# A helical minibinder against Ribonuclease VapC

The surface this binder covered on Ribonuclease VapC, from an Omnitrophica bacterium, centers on a short helix. Small residues lie along it beside a tryptophan, with a phenylalanine just beyond and glutamates on the flanks.

Target sequence: MSEWIWMNGNRVLLDTNAVIAFFDGVPAAEGAIWSFENRSVPVIVVGELRFGALRSHKVTENLSKIDWFVSQCEVLTVQNQTAIEYARIRNDLMRKGRPIPENDIWIAAMAAEYESPLITVDSHFAHVAGIEIIGI

Starting binder: MSERTRRRLVNFLKYLAEKAKFESERAEELAEDLADSVERGEISSDARDRFVELLEAIGRDPDEIEAILELFFD

The two are predicted to dock like this:
């Protein structure tokens, strides 16, 4: 299978706080992120990063950092399969009494959809069944 | 070390070599040599020590090094 090098084992998805940790120079974030061949950023995360930059003291500088970083990544968009995973995860979390922010449900849905690990600093994702977490 | 973890370590070492290119010829060489060794399946206690040496050479402190080691070594 010559194309299996494109498979899930080389992909990692990034949560917003993981990218911020990398920008802040956290060594574990650098090590985790750059140990994968395919860094994938959900479009929801791009939106959160850009919103944060617009509220910052250094808007232009922070948008430039985001643009550079995103250029090193594959941006993932919402698909019908994402919605299927979203519904499952939201229902499971509701049944457990463990709500997480709306955007985090979409991020988790993409990690489940792509069967790929998610790098995060948040404990929220520990309650989501069916995804692998790389905590930093 | 699993095949997945070995591949991840190789990827990170190549990234470190690229960064070191602008700062330290020694660090670049250490990273490239270790990446080649790990890629060939030479995972030993020696590999961990060489990785620590590299991380020290690029200025990481002990707490930072331990955090990075936890990504790849038990």
């Amino acid at each position: 299978m010559s194309e299996w090098i494109w498979m899930n084992g080389n992909r990692v998805l990034l949560d917003t706080n993981a990218v911020i940790a990398f920008f802040d120079g956290v060594p574990a974030a650098e090590g985790a992120i750059w140990s994968f061949e395919n860094r994938s950023v959900p479009v929801i995360v791009v939106g959160e990063l850009r919103f944060g930059a617009l509220r910052s003291h250094k808007v232009t500088e922070n948008l430039s950092k985001i643009d550079w970083f995103v250029s090193q990544c594959e941006v993932l968009t919402v698909q019908n399969q994402t919605a299927i995973e979203y519904a499952r995860i939201r229902n499971d979390l509701m049944r457990k009494g463990r709500p997480i922010p709306e955007n985090d449900i979409w991020i988790a849905a993409m990690a489940a959809e792509y069967e790929s690990p998610l790098i995060t600093v948040d404990s929220h994702f520990a309650h989501v069944a069916g995804i692998e977490i790389i905590g930093i | 070390m699993s095949e997945r973890t070995r591949r991840r370590l190789v990827n990170f070492l190549k990234y470190l070599a690229e960064k070191a290119k602008f700062e330290s010829e020694r660090a670049e060489e250490l990273a490239e040599d270790l990446a080649d060794s790990v890629e060939r399946g030479e995972i030993s206690s020696d590999a961990r020590d060489r990785f620590v040496e590299l991380l020290e050479a690029i200025g990481r402190d002990p707490d930072e090094i331990e955090a990075i080691l936890e990504l790849f070594f038990d």

Every structure and binding effect here is a computed prediction, not a measurement.

The binder's first helix set Arg4 against target Glu132, Arg8 and Asn11 against Ser35, and Phe12 and Tyr15 against Glu30 and Trp34. Its fourth helix covered target Pro27, Ala28, Gly31, Ala32 and Ser35. Each step mutated the template, the best binder so far.

## Step 1: Glu3→Arg + Arg4→Tyr + Lys19→Val

Against the template, predicted binding was weaker. Position 3 made no steady contact either way. Tyr4 packed on target Phe36, but the salt bridges from Arg4 to target Glu132 and Lys19 to target Glu30 disappeared. Neutral side chains probably compensated poorly for those charge pairs.

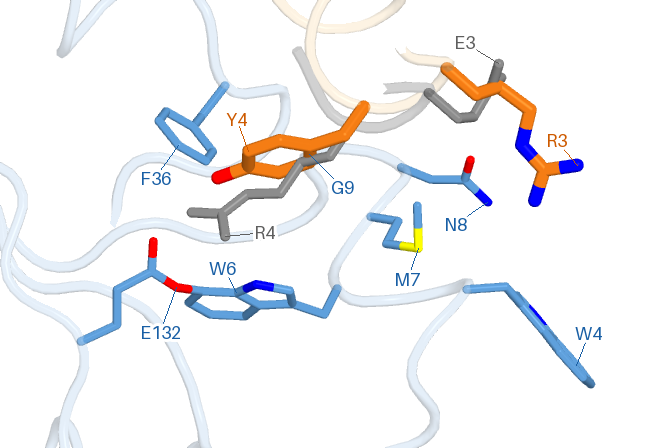
Arg4→Tyr and Glu3→Arg near target Phe36 and Glu132, with old side chains gray, new ones orange and target residues blue. Each close-up shows one of several predicted models, with close polar atoms joined by dashes; the text follows the consensus of the predictions, so the two can differ.

## Step 2: Arg4→Tyr + Asn11→Ser

Carrying these mutations, the binder was predicted to hold less well. Tyr4 again gave up the salt bridge, this time resting on target Glu3 and Ile5. Ser11 still touched target Ser35 but lost asparagine's hydrogen bond to its backbone, perhaps for lack of reach.

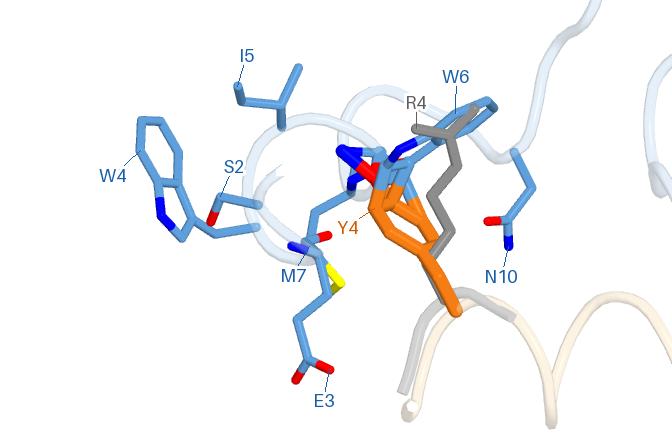
Arg4→Tyr near target Glu3, Trp4 and Ile5.

## Step 3: Asn11→Trp + Glu64→Ile + Ala67→Phe

These mutations weakened the modelled complex greatly, and the binder could not be placed reliably. Asn11 had hydrogen-bonded to target Ser35, Glu64 had leaned on Pro27, and Ala67 had grazed Ala28. The bulky rings may not have fitted.

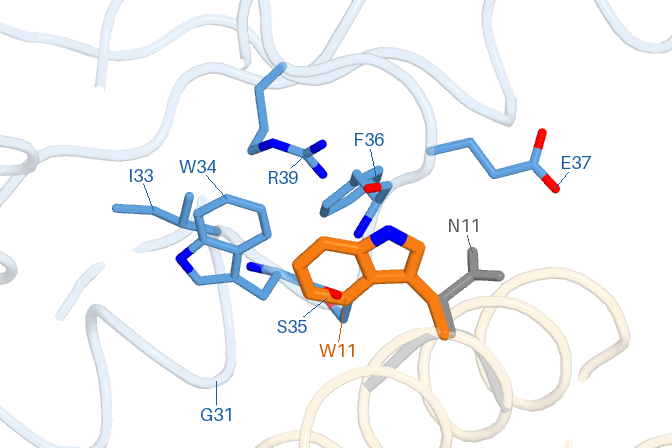
Asn11→Trp, laid onto the template's pose, near target Ser35, Phe36 and Glu37.

## Step 4: Arg4→Ile + Ile68→Arg + Phe72→Tyr

Predicted binding fell far below the template's, with no trustworthy arrangement to inspect. Isoleucine cannot form Arg4's salt bridge, and the other mutations added polar groups where Ile68 had covered target Pro27 and Phe72 had covered Ser35. Any of them could have contributed.

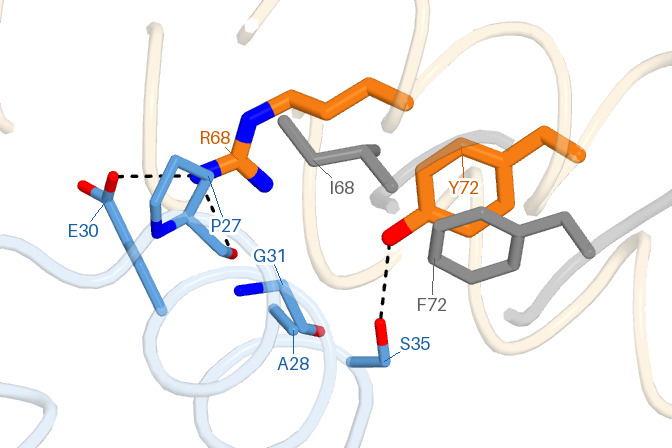
Ile68→Arg and Phe72→Tyr near target Pro27, Gly31 and Ser35.

## Step 5: Arg4→Tyr + Glu64→Leu

With this pair, the binder was severely impaired in the prediction. Tyr4 traded target Glu132 for Phe36, while Leu64 stayed on Pro27 and binder Arg60 slipped off it. These contacts do not explain why the drop exceeded the earlier Tyr4 losses.

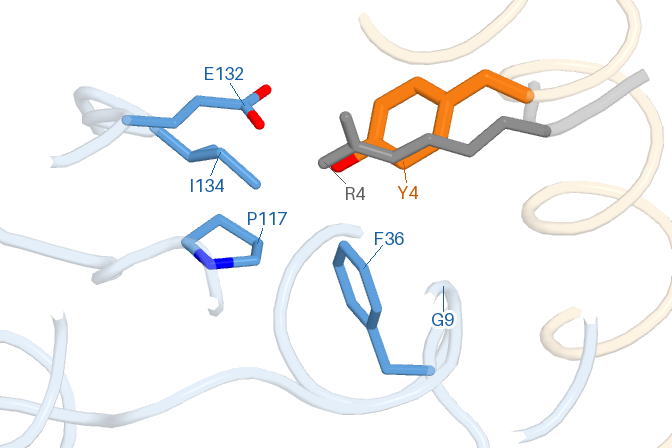
Arg4→Tyr near target Phe36, Pro117 and Glu132.

## Step 6: Arg4→Lys + Leu71→Ala + Phe72→Tyr

Owing to these changes, the computed complex weakened sharply and its geometry became uncertain. Lysine kept Arg4's charge with less reach, and tyrosine added a hydroxyl near target Ser35. Leu71 had covered target Ala28, Gly31 and Ala32, a shallow patch that alanine may have left bare.

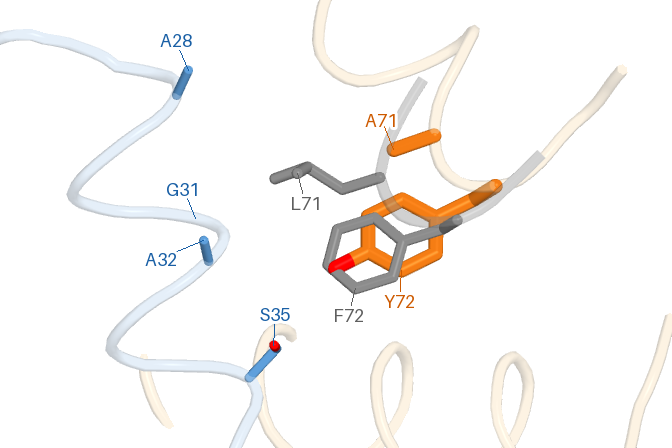
Leu71→Ala and Phe72→Tyr near target Ala28, Gly31, Ala32 and Ser35.

## Step 7: Arg4→Lys + Leu71→Phe

Compared with the template, expected binding was much weaker, again without a dependable placement. A rigid ring may have crowded the patch Leu71 had covered, though the accompanying loss of Arg4 prevents a firm conclusion.

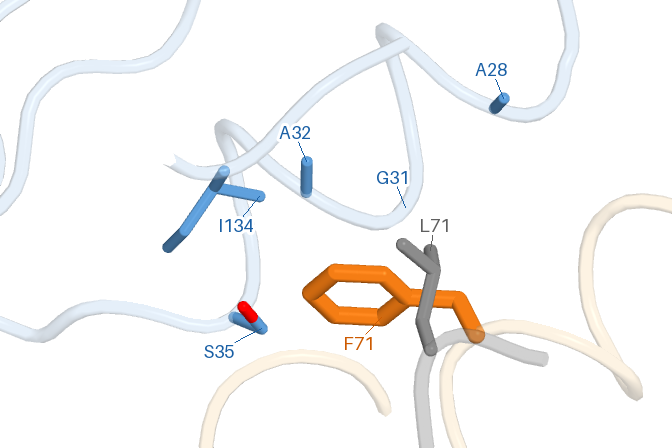
Leu71→Phe near target Ala28, Gly31 and Ala32.

## Step 8: Ile58→Glu + Glu70→Ala

Bearing these mutations, the binder improved in predicted binding and became the template. Neither position, in the third and fourth helices respectively, touched the target steadily before or after, so contacts do not explain the gain. Binder Arg60 left target Pro27 here too, suggesting that this packing was dispensable.

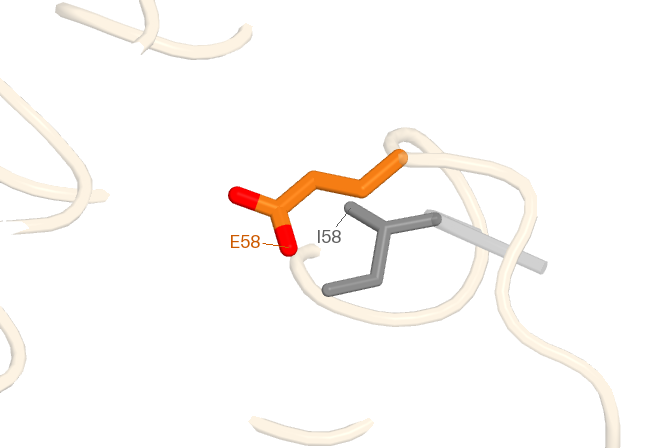
Ile58→Glu, with no target residue close enough to show.

## Step 9: Arg7→Ser + Arg8→Ser

The two serines made the modelled complex much weaker. Position 7 only brushed the target either way. Arg8 had hydrogen-bonded to target Ser35 and packed on Ser35 and Phe36, whereas Ser8 merely touched Ser35. Binder Phe12 and Phe72 also lost Ser35, although Phe12 gained a backbone hydrogen bond with target Trp34. Arg8's long side chain may have helped seat its neighbors.

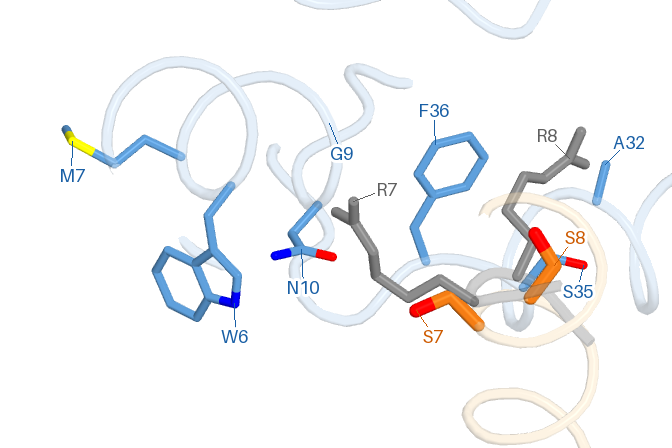
Arg8→Ser and Arg7→Ser near target Asn10, Ser35 and Phe36.

## Step 10: Ser45→Pro + Ala70→Glu + Leu71→Val

This variant and the template were about equivalent in predicted binding, so the template stayed. Loop position 45 and position 70 remained off the interface. Val71 kept leucine's packing on target Ala28 and Gly31, and binder Phe72 reached Gly31, so a smaller branched side chain seemed adequate.

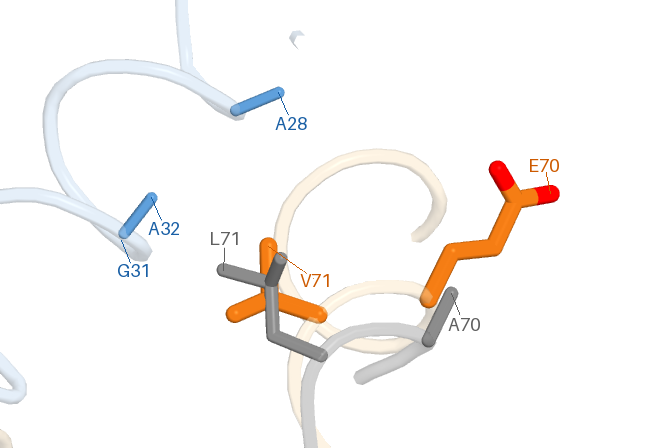
Leu71→Val and Ala70→Glu, shown with target Ala28, Gly31 and Ala32.

## Step 11: Val38→Leu + Glu64→Ala + Leu71→Val

Carrying this trio, the binder was predicted to bind better, and it became the template. Position 38, in the second helix, stayed clear of the target. Ala64 retained the contact with target Pro27, and Val71 added Ala32 to Ala28 and Gly31. Binder Phe72 gained target Gly31, and Phe12 formed a backbone hydrogen bond with Trp34.

Smaller side chains may have let the helices settle closer, and removing Glu64 may have eased repulsion from target Glu30. No single mutation can take the credit.

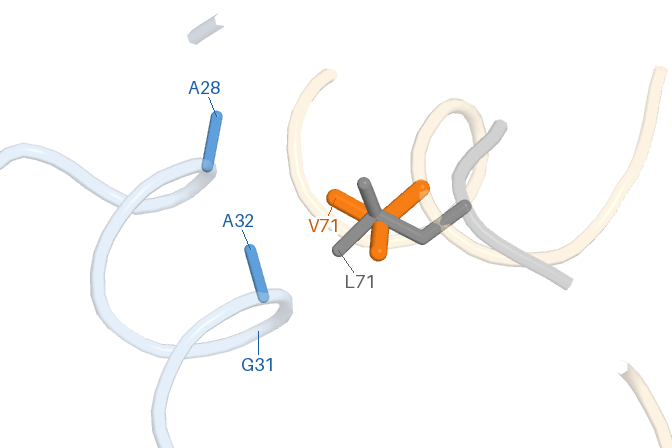
Leu71→Val beside target Ala28, Gly31 and Ala32.

## Step 12: Arg4→Ala + Arg8→Val + Ile68→Leu

With these substitutions, the predicted complex weakened drastically and had no convincing orientation. Alanine and valine can supply neither Arg4's salt bridge to target Glu132 nor Arg8's hydrogen bond to Ser35. That seems a likelier cause than the modest reshaping of position 68 over target Pro27.

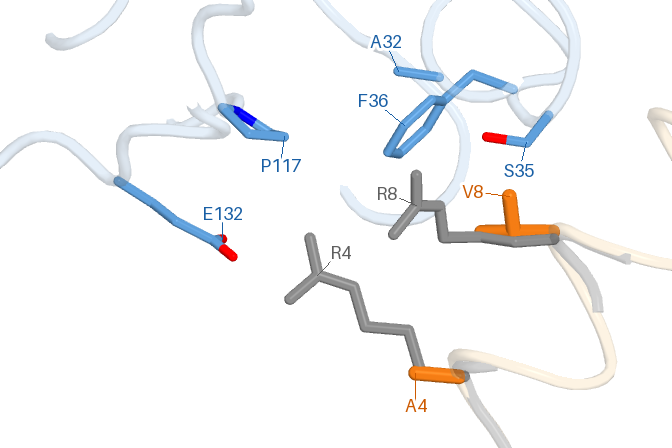
Arg8→Val and Arg4→Ala, laid onto the template's pose, near target Ser35, Phe36 and Glu132.

## Step 13: Arg4→Lys + Arg7→Gln + Arg8→Lys

Relative to the template, computed binding was weaker. Gln7 remained peripheral, but Lys4 lost target Glu132, and Lys8 kept only packing on Ser35, dropping the hydrogen bond and Phe36. Binder Phe12 also left Ser35. Charge alone seemed insufficient, perhaps because arginine reaches farther and offers more hydrogen-bond donors.

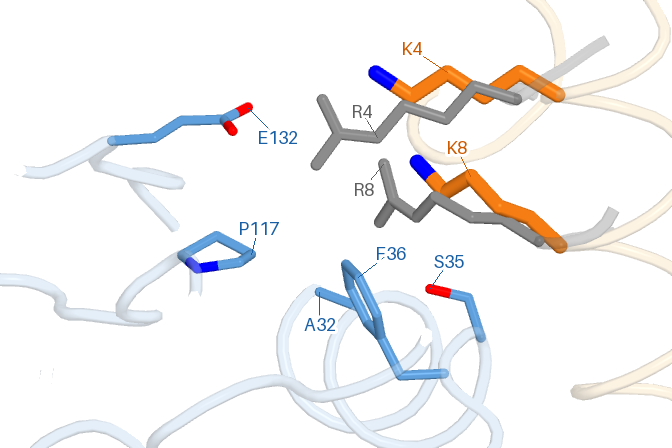
Arg8→Lys and Arg4→Lys near target Ser35, Phe36 and Glu132.

## Step 14: Arg8→Tyr + Tyr15→Met + Ala64→Pro

So mutated, the binder was expected to bind far worse, and its position was unresolved. Arg8 was gone, as was the Tyr15 ring that had packed on target Trp34 and hydrogen-bonded to Glu30. Proline may also have disturbed the fourth helix beside target Pro27.

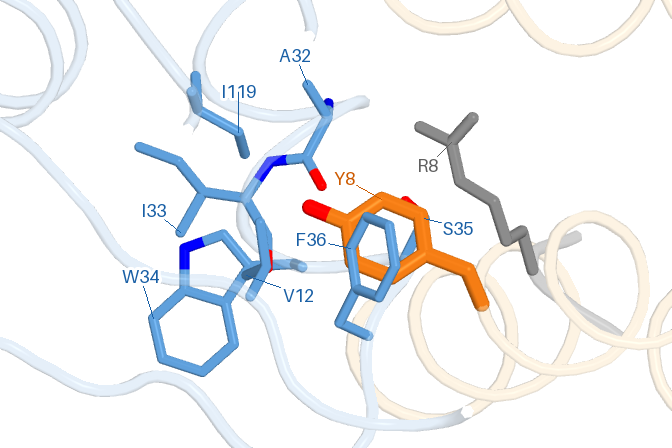
Arg8→Tyr, laid onto the template's pose, near target Trp34, Ser35 and Phe36.

## Step 15: Asn11→Leu + Phe12→Tyr + Ala64→Lys

These mutations left the modelled complex far weaker. Tyr12 kept phenylalanine's contacts and added a hydrogen bond to target Glu30, while Lys64 stayed on Pro27. Leu11 extended its packing to target Glu37 but lost the hydrogen bond to Ser35's backbone. Covering that polar group without a partner may have been costly, though the contacts hardly explain so large a drop.

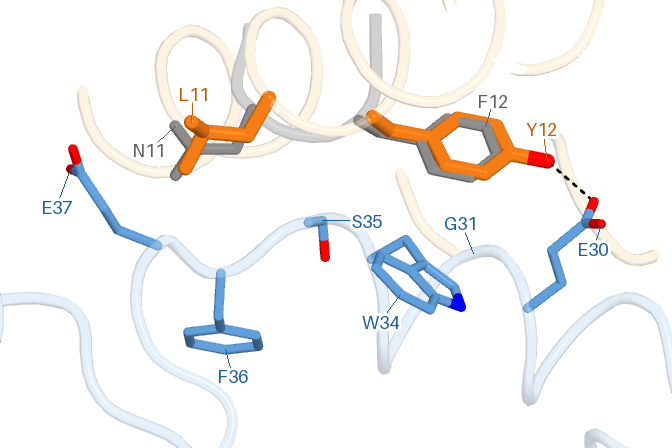
Phe12→Tyr and Asn11→Leu near target Glu30, Trp34, Ser35 and Glu37.

## Step 16: Val10→Ile + Ser24→Asn + Glu56→Gln

Against the template, predicted binding was stronger, and these mutations were kept. The positions, in the first helix, a loop and the third helix, never touched the target steadily. Binder Val71 lost target Gly31, but the contacts offer no explanation for the gain.

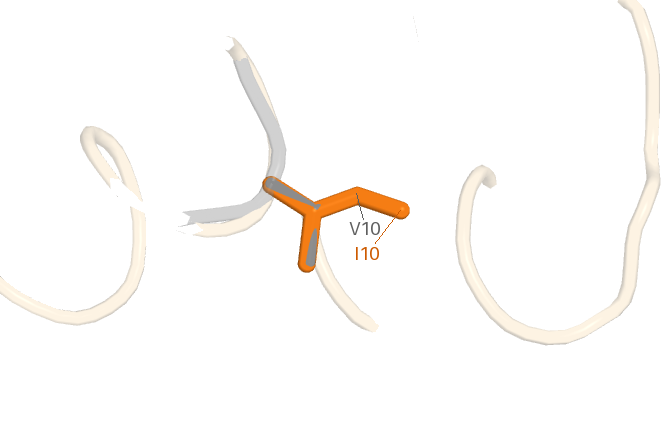
Val10→Ile, with no target residue close enough to show.

## What this target wants

The best design combined steps 8, 11 and 16. It was predicted to bind far better than the start, with a confidently modelled interface.

Final binder: MSERTRRRLINFLKYLAEKAKFENERAEELAEDLADSLERGEISSDARDRFVELLQAEGRDPDAIEAILAVFFD

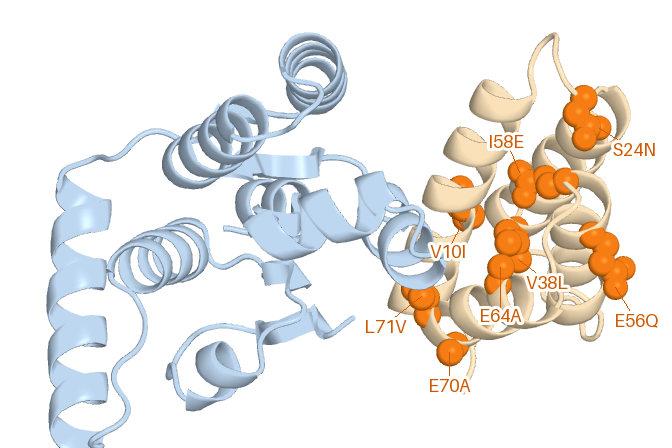
The final complex, with the target pale blue, the binder pale orange and side chains that differ from the start as orange spheres.

The predictions favor a first helix with arginine at 4 for target Glu132, arginine at 8 for Ser35 and Phe36, and asparagine at 11 for Ser35's backbone. Aromatic Phe12 and Tyr15 covered target Glu30 and Trp34, while Lys19 and the loop residue Arg60 paired with Glu30.

On the fourth helix, they favor a close nonpolar fit: Ala64 and Ile68 over target Pro27, Val71 over Ala28 and Ala32, and Phe72 over Gly31 and Ser35.

They disfavor replacing Arg4 or Arg8, even with lysine, giving up Asn11's hydrogen bond, putting alanine or phenylalanine at 71, and adding polar groups at 68 or 72. Since mutations always came in groups, these preferences remain inferences, and some predicted gains arose entirely from changes away from the interface.